Engineer: The binder covers a patch of strands and neighbouring loops on a bacterial clan AA aspartic protease.

The target is MISGSVRNREAIIEIEVSAPGQPPQQVAAVIDTGYNGYLTLPGQLVTALRLPFVGHRRGTLADGSVTRLDVYLATVPWHGHPKEVLISQAAGAPLIGMSLLDGSRMTVDVVDGGDVTIDELP

The starting binder is GLVTLDFEPLVPVDGRMVLRTLVVDAGGGNVTRAEFKRTMREQFPNFPDEVFDRVANILYEEFRRLVQ

Predicted complex (target, then binder):
Amino acid sequence: MISGSVRNREAIIEIEVSAPGQPPQQVAAVIDTGYNGYLTLPGQLVTALRLPFVGHRRGTLADGSVTRLDVYLATVPWHGHPKEVLISQAAGAPLIGMSLLDGSRMTVDVVDGGDVTIDELP
Amino acid sequence: GLVTLDFEPLVPVDGRMVLRTLVVDAGGGNVTRAEFKRTMREQFPNFPDEVFDRVANILYEEFRRLVQ
């Protein structure tokens, strides 16, 4: 079971992110069901984690314009197993998207300090 | 039919690095993981070997969801 809490009206969990051959780092990430990718990280974390660049994916900016985002490869322990994910580099808080949540049930008590739980579906 | 995946690695063309979109022929929807990886390698022959299988596995699972 993956767990976290609500702070400032954001559902937040701590995840471990690593590149091949590098030690993992703890990352606080916001759950964003409107994001269809796996995970976003700001550029400073991408650099600090030494994530390998692998290409580009499309992203929509706040003004509605579509741009190409740099994409990196990372490993995240997820439901007790290492999961390979694509990281899109984007400014702001790290975001967890629907591609990482796929196959999970998420429950959120939407109050300050409320529980976030993510369970694997059978 | 041709399926376009939302992934564009850099490829060398005439001494320049350009973005190329991954396109896979889904046929009747029976493309295996091995066939997918062969197609991806053919389109991106210079894709780094050390990450190729990991990225290809991720993209194959995305491909399968698109054709279901």

How do they meet?

Analyst: Every structure and change in binding here is a model's prediction, not a measurement. The binder's second strand pairs with the target's backbone at H56, near the target's R57, R58 and R68. The binder's second helix and nearby loop residues cover the target's V54, L73 and L86, and the helix reaches on to its Y38 and D102.

Engineer: With that binder as the reference, what do the substitutions L59->V and R65->D do?

Analyst: The candidate is predicted to bind far more weakly. Both sit in the second helix. Position 59 loses a faint contact with the target's L86, and position 65 its salt bridge to the target's D102, which aspartate would probably repel. The binder's E62 also loses its hydrogen bond to the target's Y38.

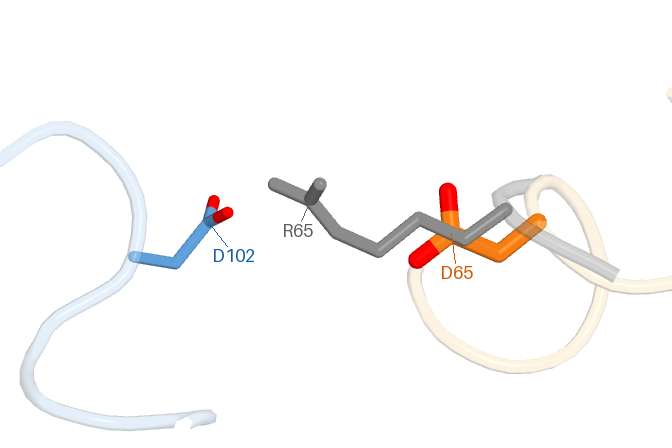
R65->D is shown near the target's D102, with the old side chain gray, the new one orange and target residues blue. Dashes in these pictures mark polar contacts in a single prediction; the description keeps to bonds found in a majority of the models.

Engineer: What about D6->Q with F7->K?

Analyst: That is much inferior by the score, and the binder sits differently. In the reference, these loop residues lie along the target's V54, G55, R57 and R58. Their replacements merely graze its T60 and N36. Lysine plausibly makes a poor cover for nonpolar V54, though either substitution could cause the shift.

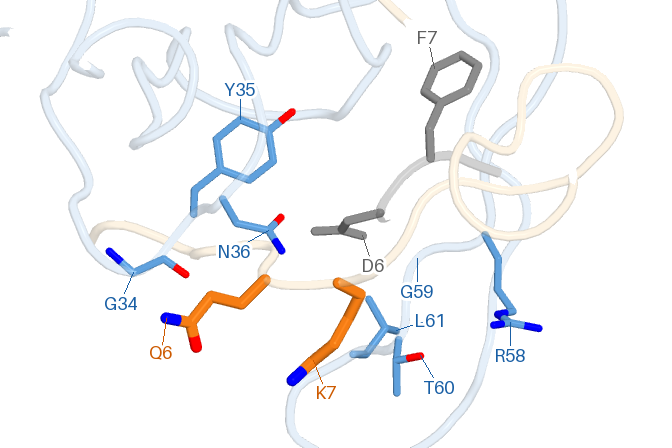
F7->K and D6->Q appear with the old binder laid onto the new pose, near target residues including N36, R58 and T60.

Engineer: And F47->Y with E62->N?

Analyst: The pair is predicted to be deleterious. In its loop, Y47 hydrogen-bonds to the backbone of the target's V54, where phenylalanine made a nonpolar contact. On the helix, N62 keeps the hydrogen bond to the target's Y38 but loses the salt bridge to its R57. The binder's D6 takes up that bridge while losing its backbone bond to R57, apparently a poor exchange.

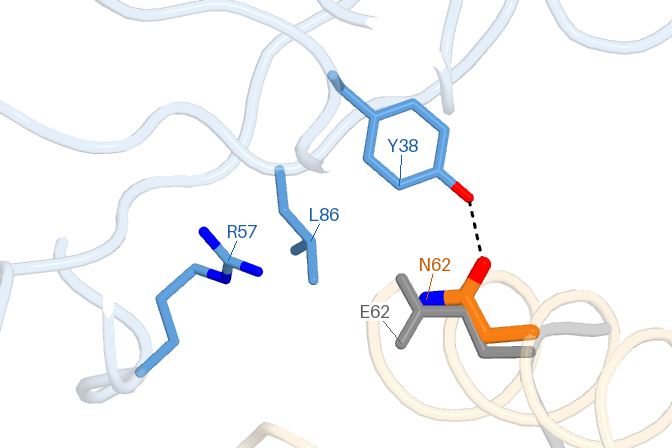
E62->N is shown with the target's Y38, R57 and L86.

Engineer: How does L19->Y fare?

Analyst: It is predicted to be neutral. On the third strand, tyrosine rests against the target's H56 and R68, as leucine does, and adds a hydrogen bond to H56. An exposed bond may gain little over bonding to water. The starting binder remains the reference.

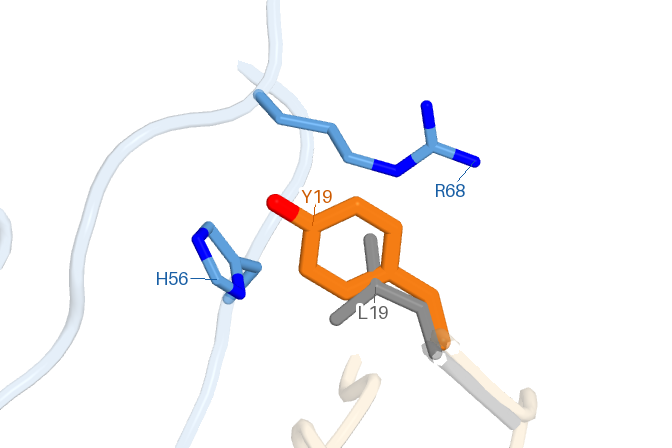
L19->Y is shown beside the target's H56 and R68.

Engineer: What does D6->N do?

Analyst: This candidate is more likely to bind, by the model, and becomes the reference. Asparagine has nearly the shape of aspartate and keeps the loop's contacts, including hydrogen bonds with the target's R57 and R58. The binder's E8 gains a salt bridge to R58, perhaps because a neighbouring acid no longer competes for it.

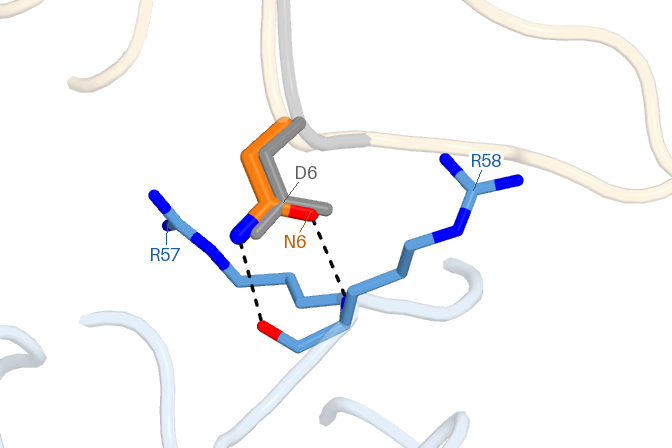
D6->N is shown with the target's R57 and R58.

Engineer: How about E8->V with I58->M?

Analyst: It is far inferior by the score, and the model cannot place the binder reliably. In the reference, E8 on the pairing strand forms salt bridges with the target's R58 and R68, which valine cannot do. The binder's helical I58 nestles among the target's Y38, E84, V85 and L86. What methionine does there is uncertain.

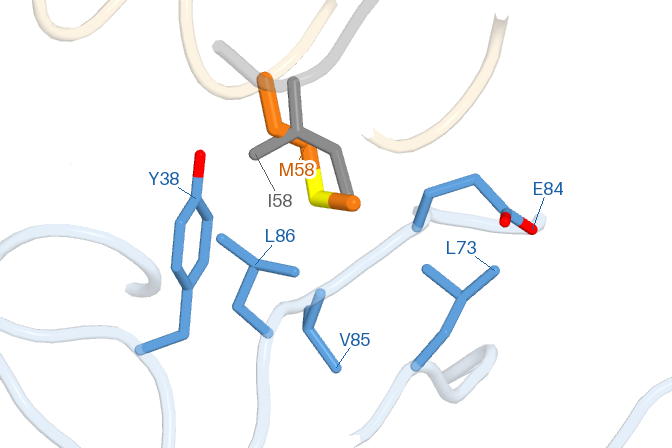
I58->M is shown with the target's Y38, L73, E84, V85 and L86.

Engineer: And E8->L with I58->Y?

Analyst: That candidate is much less likely to bind, by the model, again with no trustworthy placement. Leucine offers the target's arginines no charge, and tyrosine may be too bulky for isoleucine's niche, but neither explanation can be confirmed.

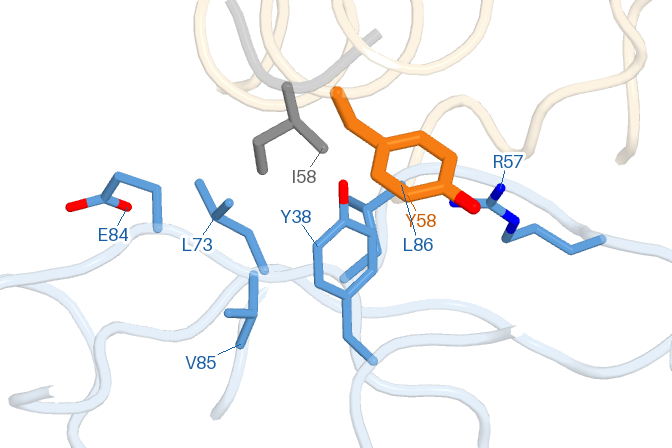
I58->Y appears with the variant laid onto the earlier design's pose, near target residues including Y38, E84 and L86.

Engineer: What happens with E62->L alone?

Analyst: It is predicted to be strongly deleterious. Leucine still touches the target's Y38, but loses the hydrogen bond to it and the salt bridge to the target's R57. The binder's N6 also loses its backbone bond to R57. Glutamate may hold that arginine in place for the loop.

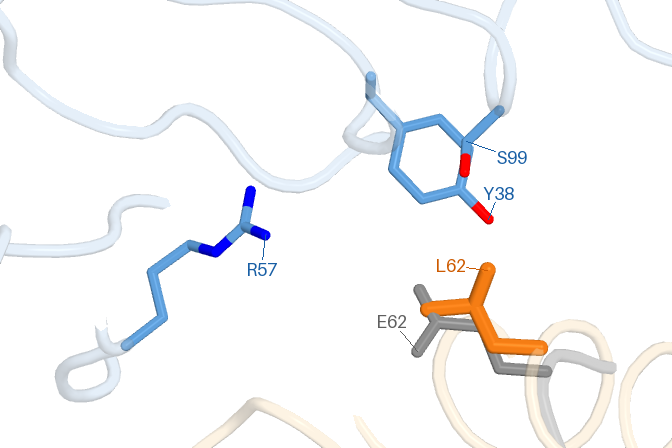
E62->L is shown with the target's Y38, R57 and S99.

Engineer: And E8->Y alone?

Analyst: Binding is predicted to be weaker. Tyrosine preserves the backbone pairing with the target's H56 and hydrogen-bonds to its R58, but the salt bridges to R58 and R68 disappear. The binder's F47 also slips off the target's V54. This basic patch seems to prefer an acid to a ring.

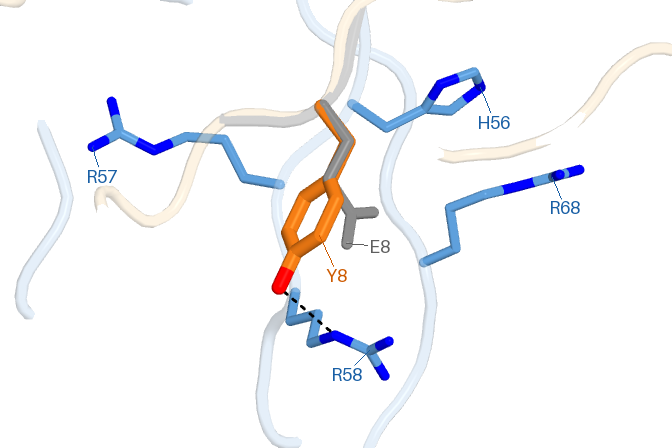
E8->Y is shown among the target's H56, R57, R58 and R68.

Engineer: What comes of E8->N with E62->A?

Analyst: The candidate is greatly inferior by the score. N8 still pairs with the target's H56 but makes no salt bridges, while A62 lets go of the target's Y38 and R57. The binder's F7 newly touches the target's V71, which apparently cannot offset losing both acids.

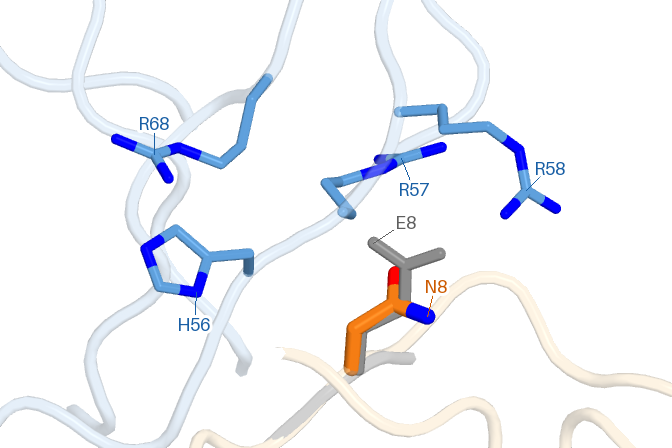
E8->N is shown with the target's H56, R57, R58 and R68.

Engineer: What about L19->Y with T39->V?

Analyst: Together they are predicted to be beneficial, giving a new reference. Y19 hydrogen-bonds to the target's H56 and touches its F53 in place of R68. Position 39, in the first helix, has no lasting target contact with either side chain. L19->Y was neutral in the starting binder, so valine or the presence of N6 may matter, but the contacts do not settle it.

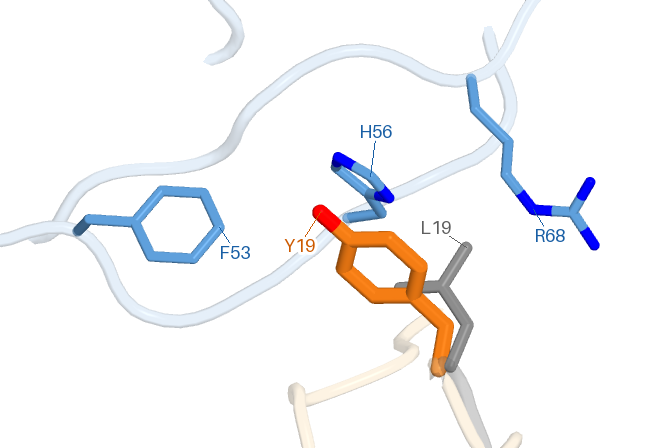
L19->Y is shown with the target's F53, H56 and R68.

Engineer: How does F47->M compare?

Analyst: It is less likely to bind, by the model. Methionine only brushes the target's V54, which phenylalanine leans against. The binder's F7 and E8 also lose close contact with the target's G55 and R68, respectively. The rigid ring may support that stretch better than a flexible chain.

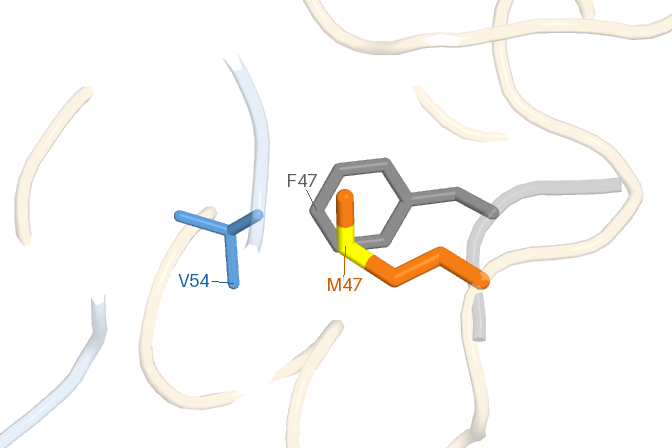
F47->M is shown beside the target's V54.

Engineer: And N6->Q with L59->V?

Analyst: Much weaker binding is predicted. The longer glutamine keeps the backbone bond to the target's R57 but loses asparagine's hold on its R58. Position 59 stays marginal, near the target's L86, and the binder's R65 loses its bridge to the target's D102. Both substitutions appeared in earlier deleterious pairs, but never alone.

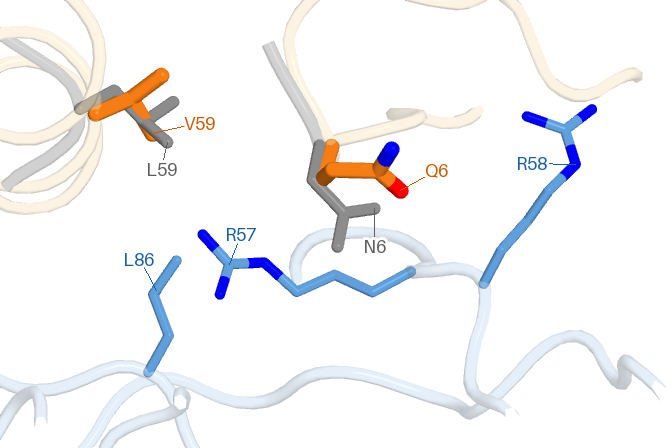
N6->Q and L59->V are shown with the target's R57, R58 and L86.

Engineer: What do N6->W and F7->Y do?

Analyst: They are predicted to be highly deleterious together. W6 touches the target's R58 but loses the hydrogen bond to its backbone. Y7 bonds to the backbone of the target's V54 but leaves G55. The binder's L5 gains a backbone bond to the target's R57, so the larger side chains may be rearranging the loop.

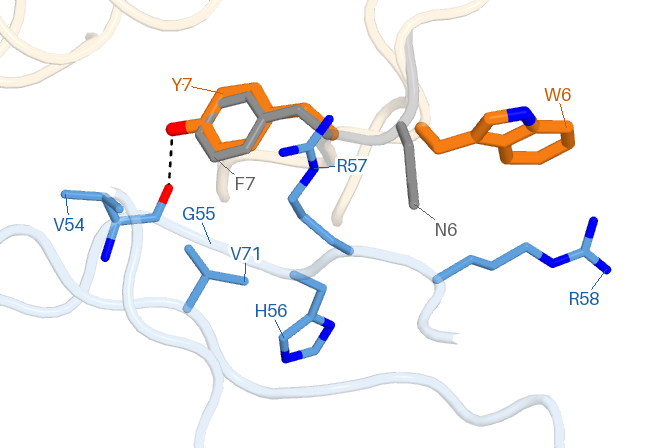
F7->Y and N6->W are shown along the target's V54 to R58, with V71.

Engineer: And F7->L with E62->Q?

Analyst: This candidate is far less likely to bind, by the model. L7 still covers the target's V54 and G55 and adds V71. Q62 hardly reaches the target's Y38 and loses the bridge to its R57. Given E62->L, the missing charge is a plausible cause, though leucine at position 7 may contribute.

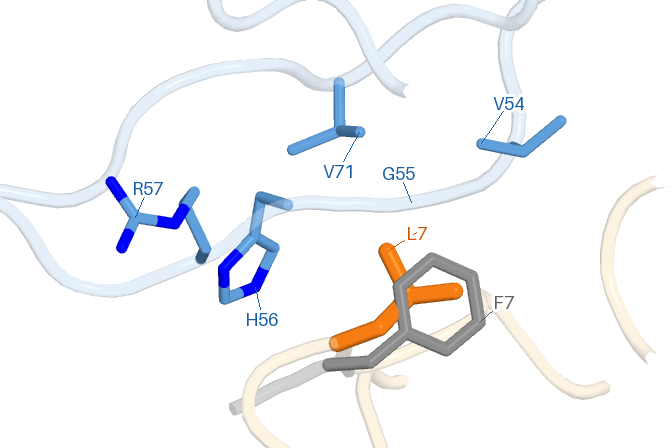
F7->L is shown with the target's V54, G55, H56, R57 and V71.

Engineer: What about P9->R with R20->Q?

Analyst: The candidate is predicted to bind far more tightly and becomes the reference. On the second strand, proline only skims the target's V54 and G55, whereas arginine lies against V54 and hydrogen-bonds to its backbone. Proline lacks a backbone NH, so replacing it may extend the strand pairing. Position 20, on the third strand, stays clear of the target. The binder's R54 gains a salt bridge to the target's E84, and Y19 trades its hydrogen bond to the target's H56 for contact with R68. Neither substitution is seen alone, so the credit belongs to the pair.

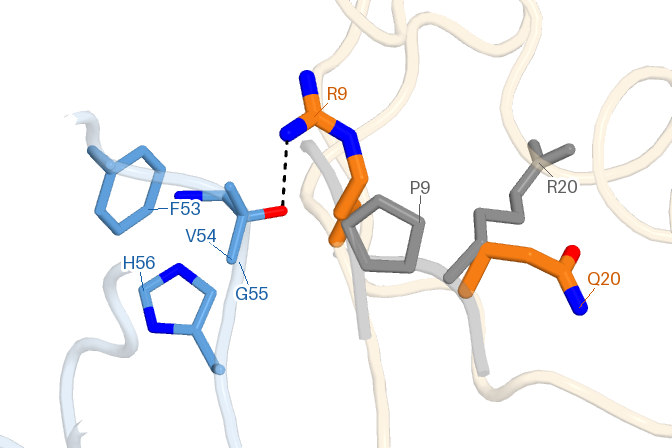
P9->R and R20->Q are shown with the target's F53, V54, G55 and H56.

Engineer: Which design comes out best overall?

Analyst: That last candidate, carrying D6->N, P9->R, L19->Y, R20->Q and T39->V. It is far superior to the start by the score, and its interface is modelled with confidence.

Its sequence is GLVTLNFERLVPVDGRMVYQTLVVDAGGGNVTRAEFKRVMREQFPNFPDEVFDRVANILYEEFRRLVQ

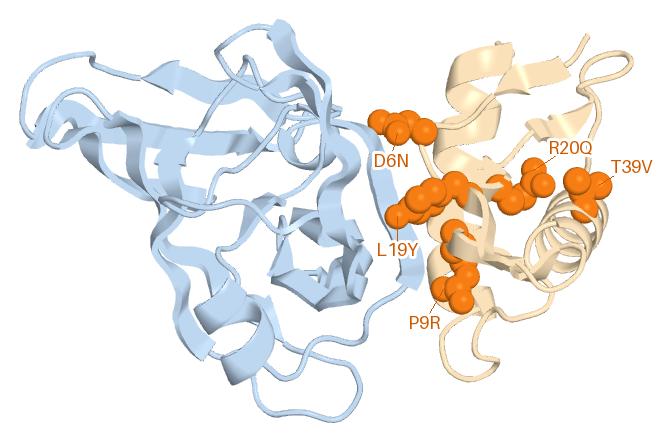
The final complex has the target in pale blue, the binder in pale orange and the side chains that differ from the start as orange spheres.

Engineer: So what does this target want from a binder?

Analyst: The predictions favor a strand that bonds to the target's backbone at V54 and H56, with acids meeting the nearby arginines: binder E8 for the target's R58 and R68, and binder E62 for its R57 and Y38. At binder position 6, they favor a short, neutral asparagine. At position 9, arginine in place of proline looks helpful, at least alongside Q20.

The best design covers the target's V54, L73 and L86 with the binder's nonpolar F7, V51, V55 and I58, while binder R54 and R65 meet the target's E84 and D102. The evidence for these is less direct, since none is changed alone. Phenylalanine is preferred to methionine at binder position 47, although its contact with V54 is not evident in the final model.

The predictions argue most clearly against removing the acid at binder position 8 or 62. From paired substitutions, they also caution against longer side chains at 6, bulkier ones at 58 and a reversed charge at 65.